The target is a DUF305 domain-containing protein from Pseudomonadota.

Target sequence: MSDVNYMRAMIPHHSIAVLTSIQAHIRDPRVRELADDSIEAQVREIAQMKRLIAELEQNPPPQLHPTCLHGCALNQLNGLRSGT

Starting binder sequence: MSKEELLELMKKVMPEEIYEQVRNSPAMVKGIWHHLLNKEDAVEALEENSKNSPRKRALAEEFKRAYEAGDEEKMNEVFLRFLMEPN

Computed backbone of the complex, before any changes:
């Protein structure tokens, strides 16, 4: 599932960036404020991504055909229309 | 681990000047807290952020060993020692 794979790839990058922002010897208060804002946002985003991963793994979306990036979605909608 | 326990450990490990700076930054406390609550994230972050320092690599390895052993007190202490290690 590409949504879960995206978030699983992003969580480590967020965690690494948070650690970097803590460890940096930042002396300019404007840069310190940017780093602090980044820490708070990324910690929040990690929590969101972990919740979404858990929800999606319990309720996975329909899997799309690998060779069809746009057109297959229209075919699936046509199927729903036929069913009603 | 409580936030008060975190602050006491920080006070024990960090020089007083650094402790006061960190404890007065809610963002830094949140970032540290995140890694102490999510040890799997911490393992990966320490490994990545230690690539250019043999001393940091030794601490990242010590953290990973404590993680595999389930030694939470050691993990918390080593994480804070990592933060104090110069680049």
């Amino acid at each position: 599932m590409s949504d879960v794979n995206y978030m699983r790839a992003m969580i480590p990058h967020h965690s690494i960036a948070v650690l970097t922002s803590i460890q940096a010897h930042i002396r300019d208060p404007r840069v310190r404020e940017l780093a602090d804002d980044s820490i708070e946002a990324q910690v929040r985003e990690i929590a969101q991504m972990k919740r979404l991963i858990a929800e999606l793994e319990q309720n996975p979306p329909p899997q799309l055909h690998p060779t069809c990036l746009h057109g297959c979605a229209l075919n699936q909608l046509n199927g729903l229309r036929s069913g009603t | 681990m409580s936030k008060e326990e975190l602050l006491e450990l920080m006070k024990k490990v960090m020089p007083e000047e650094i402790y006061e700076q960190v404890r007065n930054s809610p963002a830094m406390v949140k970032g540290i807290w995140h890694h102490l609550l999510n040890k799997e994230d911490a393992v990966e972050a320490l490994e990545e952020n230690s690539k250019n320092s043999p001393r940091k690599r030794a601490l990242a390895e010590e953290f990973k060993r404590a993680y595999e052993a389930g030694d939470e007190e050691k993990m918390n202490e080593v994480f804070l020692r990592f933060l104090m290690e110069p680049n």

All structures and changes in binding described here are predictions, not measurements.

The first step mutates the binder with E85->F, which ranks better and becomes the reference. This loop position has no steady contact as glutamate, but as phenylalanine its backbone hydrogen-bonds to target Q23. Binder S25, N49 and P86 also gain contacts, with target D36, Q23 and H25 respectively, so the benefit may come from how the loop settles rather than from the ring itself.

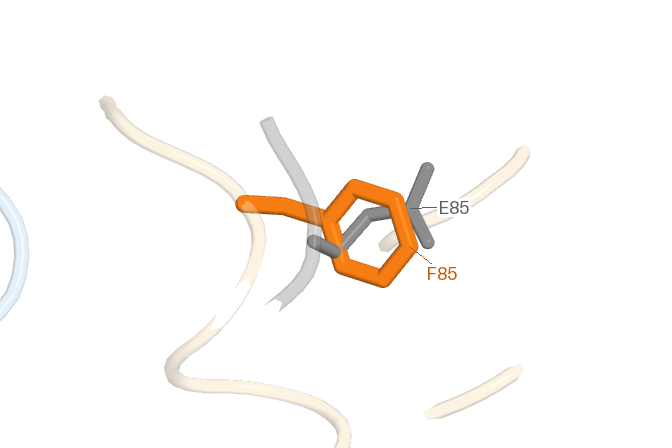
E85->F, with the old side chain gray and the new one orange; target residues, blue in these close-ups, are too distant to appear here. Each close-up shows one of several predicted models, with close polar atoms joined by dashes; some don't hold up in repeat predictions, and the text doesn't count them.

Together, K30->N, D41->H and E48->L rank far worse. In helix 3, N30 hydrogen-bonds to target E40, and in helix 4, L48 adds target P12 to the existing I16 contact. H41, also in helix 4, packs against target I11, S15 and I46 but gives up the aspartate's salt bridge to target K50. Binder E40 loses its bridge to that lysine too. The lost charge pairs are a plausible cause, though the mutations cannot be separated.

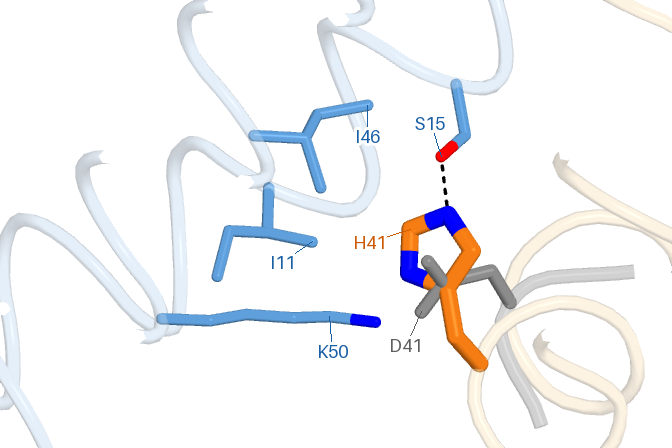
D41->H beside target I11, S15, I46 and K50.

On its own, D41->S ranks worse. The aspartate pairs with target K50 and makes a backbone hydrogen bond to target S15, whereas serine only grazes S15. Binder E40 again loses K50, and binder H35 loses a hydrogen bond to S15, suggesting that D41 supports its neighbours as well.

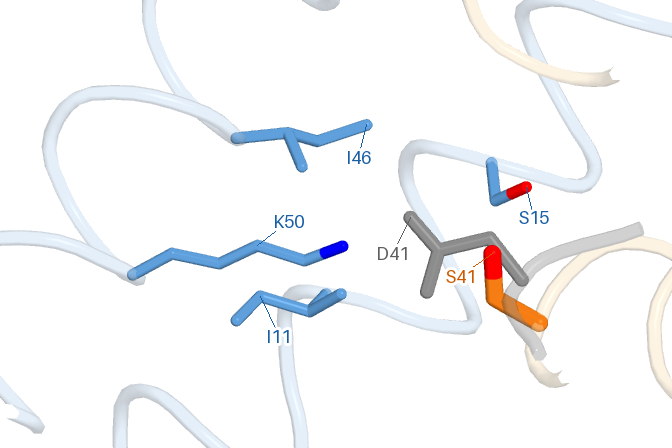
D41->S with target I11, S15, I46 and K50.

With D41->V, the design ranks far worse. Valine touches target I11, but both salt bridges to target K50 disappear. Neither a small polar group nor a hydrophobic one replaces the aspartate, which points to its negative charge as the useful feature.

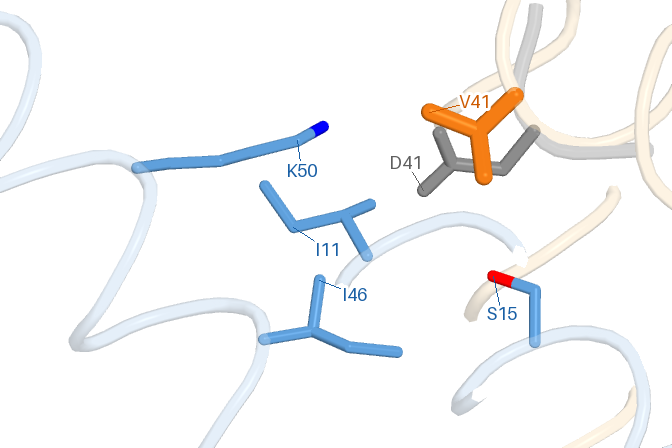
D41->V near target I11, S15, I46 and K50.

A27->V, in helix 3, ranks far worse. Alanine fits against target D36, I39 and E40, while valine keeps only the first two. Binder S25's hydrogen bond to D36 goes, as do more distant bonds to target Q23 and K50. The branched side chain probably needs more room than this spot offers.

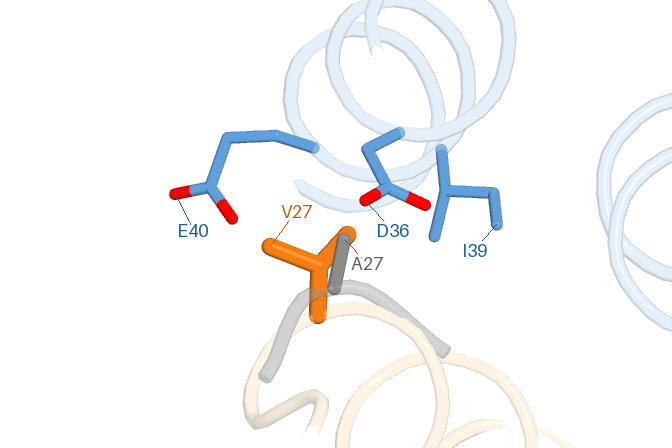
A27->V facing target D36, I39 and E40.

N87->S leaves the ranking about the same, and the reference stays. At the binder's C-terminus, a hydrogen bond to target T20 becomes a simple packing contact, so that bond seems to contribute little.

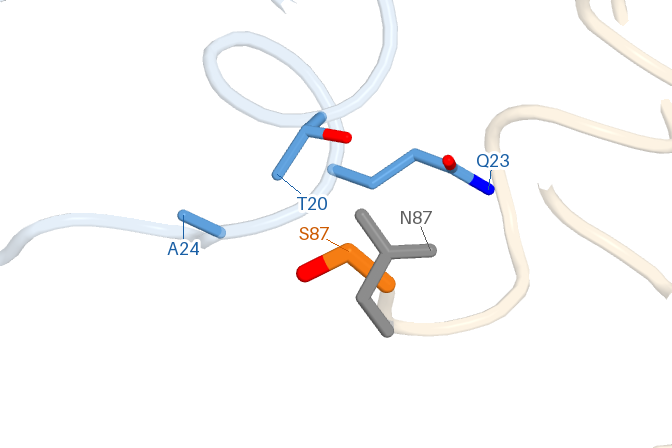
N87->S alongside target T20, Q23 and A24.

The step A45->V ranks far worse. This helix 4 alanine rests on target I16, and valine also reaches S15 and L19. However, binder H35 loses its hydrogen bonds to target S15, and binder E48 loses I16. The extra bulk likely disturbs a close fit between helices.

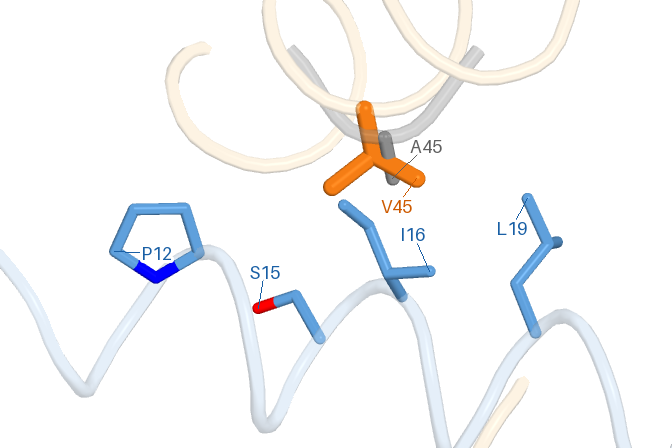
A45->V against target P12, S15, I16 and L19.

The combination of K30->E, N49->H and E73->K ranks worse. In helix 4, H49 keeps a hydrogen bond to target T20 and adds one to the backbone of I16, but drops the asparagine's bond to Q23. E30 brings a negative charge near target E40, which may be unfavorable, while position 73 in helix 6 has no steady contact either way. No single mutation can be blamed.

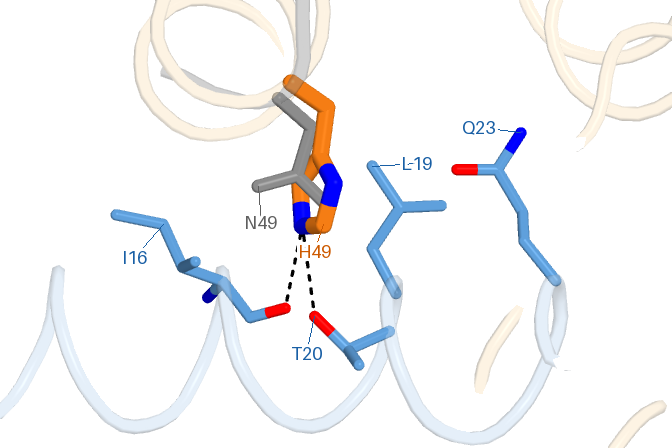
N49->H with target I16, L19, T20 and Q23.

S25->T, G31->D and P86->L rank far worse as a set. The variant has no reliably predicted placement, so its contacts are unknown. In the reference, loop residues S25 and P86 meet target D36 and H25, and G31 in helix 3 lies just off target V18, I22, I39 and V43. Forcing a charge into that hydrophobic patch is one possible explanation.

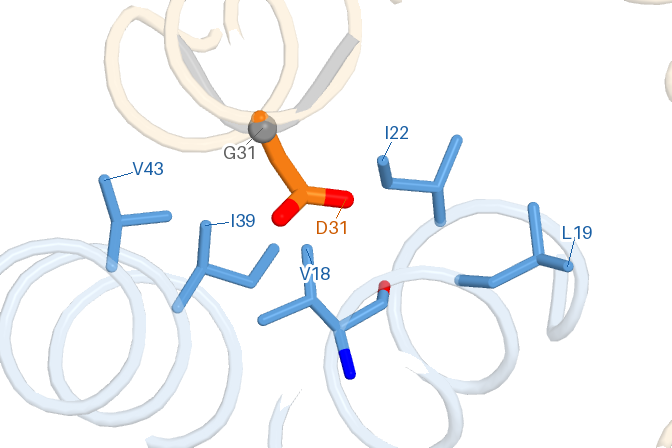
G31->D laid onto the reference pose, near target V18, L19, I22, I39 and V43.

L37->Q makes no real difference to the ranking and is not kept. Neither side chain at this helix 3 position has a steady target contact, which fits its tolerance of a polar replacement.

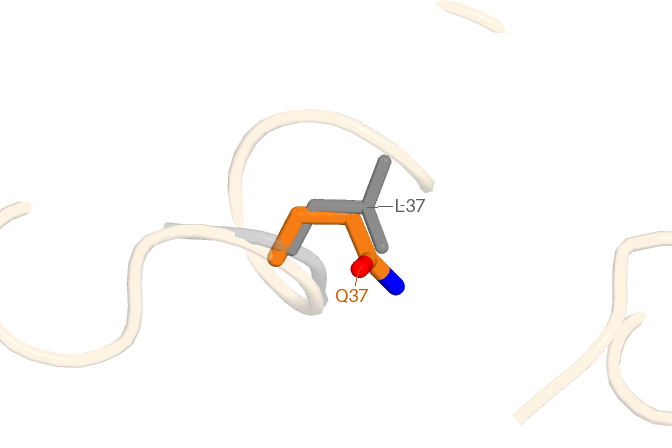
L37->Q, with no target residue close enough to draw.

E48->R ranks better and joins E85->F in the reference. Glutamate touches only target I16, whereas arginine covers both P12 and I16. No new salt bridge appears, so its long side chain may help through packing. That reading is tentative, since contacts elsewhere are both gained and lost.

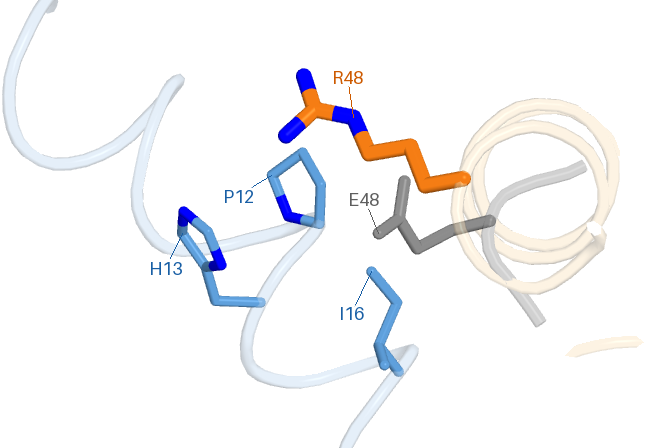
E48->R beside target P12, H13 and I16.

Next, N49->I ranks worse. Isoleucine keeps the contact with target I16 and adds L19, but cannot make the asparagine's hydrogen bond to Q23. Binder L83 also loses target L19, and binder E40 loses target K50. With R48 alongside, the added packing apparently does not repay these losses.

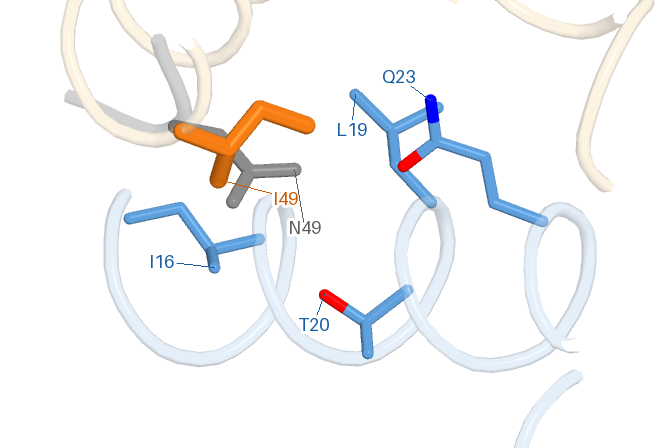
N49->I near target I16, L19, T20 and Q23.

Made together, H34->L, R48->Y and L83->V rank worse. Each new side chain covers less of the target. L34 in helix 3 keeps target I46 but loses V43, Y48 keeps I16 but loses P12, and V83 in helix 6 only brushes L19 and Q23, where leucine packs. Thinner packing could explain the result, though each mutation's share is unknown.

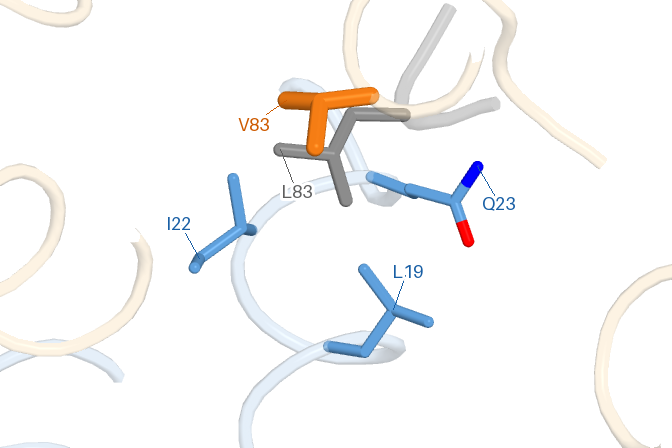
L83->V with target L19, I22 and Q23.

R48->E, N49->I and M75->E jointly rank better and form the new reference. The restored E48 touches only target I16, I49 packs against I16 and L19, and position 75 in helix 6 has no steady contact before or after. Binder K56 now hydrogen-bonds to target Q23 as binder F82 and F85 release it, and binder L83 regains target I22. Because N49->I alone ranks worse, its effect may depend on position 48, position 75 or both. The contacts do not settle which.

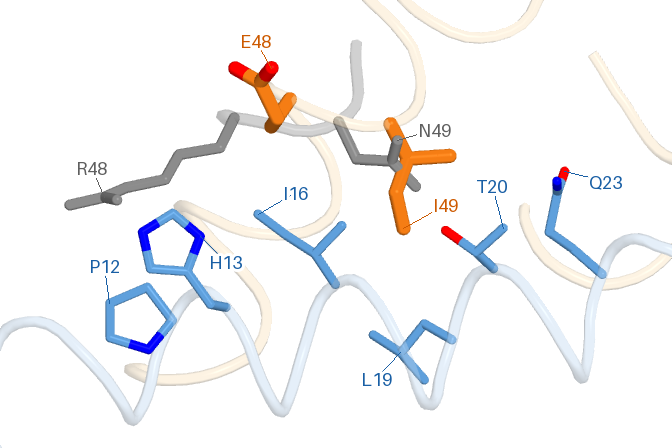
N49->I and R48->E with target P12, H13, I16, L19, T20 and Q23.

After H35->F the ranking is essentially unchanged, and histidine stays. Both rings at this helix 3 position pack against target S15, V18 and L19, but only histidine hydrogen-bonds to S15. Filling the space seems to matter more here than making that bond.

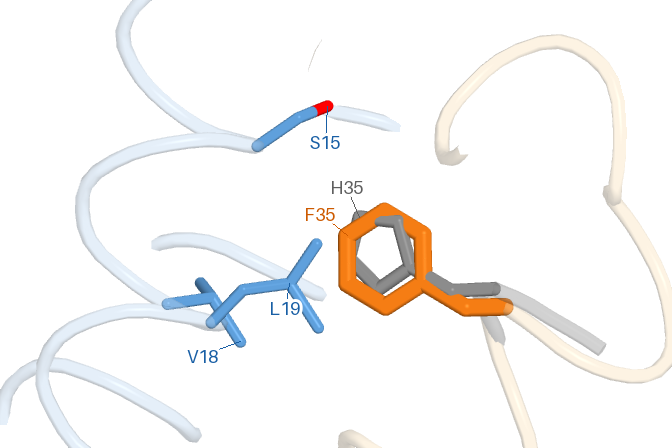
H35->F against target S15, V18 and L19.

L83->A ranks worse. Leucine packs against target I22 and makes a backbone hydrogen bond to H25, while alanine hardly reaches the surface. Binder I32 also loses I22. Backbone bonds from binder F82 and F85 to target Q23 return, but apparently do not make up for the missing hydrophobic bulk.

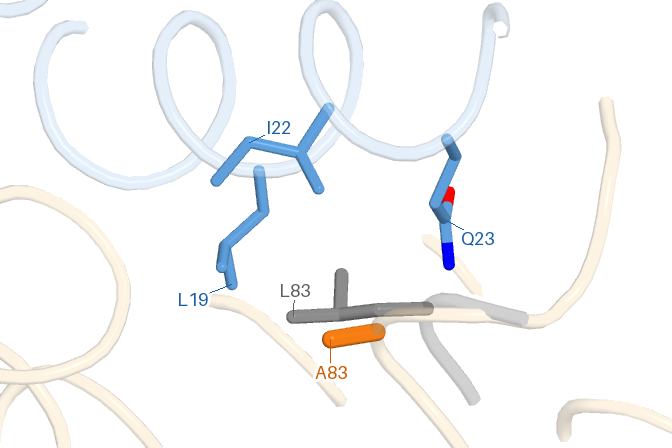
L83->A near target L19, I22 and Q23.

The step combining D41->Y, E44->F and K56->F ranks far worse. Y41 packs against target I11, I46 and K50, and F44 in helix 4 extends from target P12 to I16. Yet both salt bridges to K50 vanish, and F56 in helix 5 loses the lysine's hydrogen bond to target Q23. The result fits the other substitutions of D41, although all three mutations may contribute.

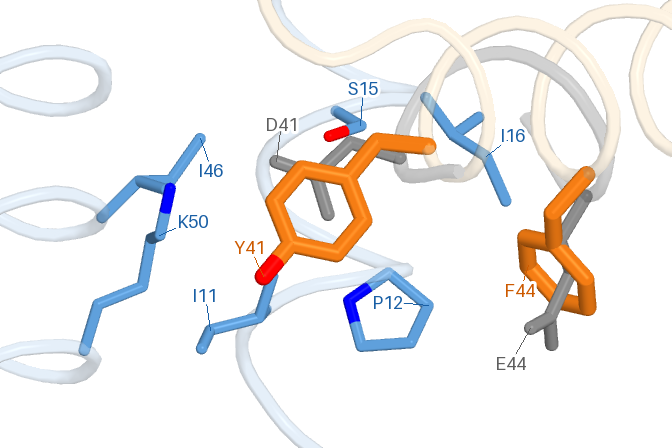
D41->Y and E44->F with target I11, P12, S15, I16, I46 and K50.

The best design overall carries N49->I, M75->E and E85->F, with position 48 back at glutamate. It ranks far better than the start, and its interface is predicted with confidence.

Final binder sequence: MSKEELLELMKKVMPEEIYEQVRNSPAMVKGIWHHLLNKEDAVEALEEISKNSPRKRALAEEFKRAYEAGDEEKENEVFLRFLMFPN

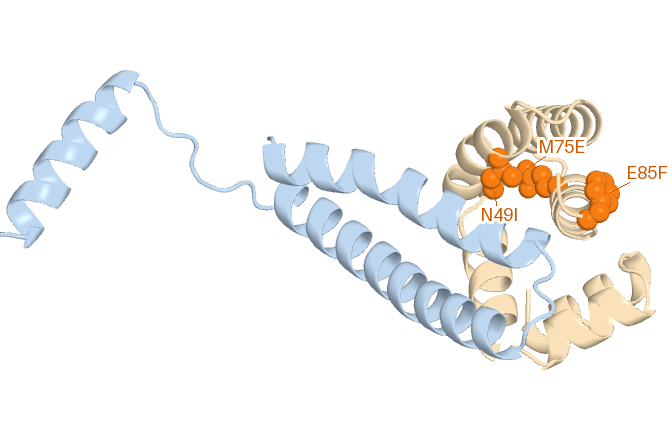
The final complex, with the target pale blue, the binder pale orange and side chains that differ from the start as orange spheres.

Against this target, the predictions favor acidic residues at binder positions 40 and 41, paired with target K50. Every variant that replaces D41 ranks worse, even when it adds packing. They also favor small side chains where the helices meet closely: alanine at 27 against target D36, I39 and E40, alanine at 45 against target S15 and I16, and probably glycine at 31.

The target's exposed V18, L19 and I22 appear to need larger partners, with a histidine or phenylalanine ring at binder position 35 and leucine at 83. Target Q23 has a hydrogen-bonding partner in each reference, and binder F85 is favored in the nearby loop. Binder positions 48 and 49, over target I16, are best judged together: arginine helps beside N49, while isoleucine succeeds in the design that also has E48 and E75. Positions 37 and 87 tolerate the changes tried. The main things to avoid are trading the K50 salt bridges for hydrophobic contact, enlarging the close-fitting alanines and shortening L83.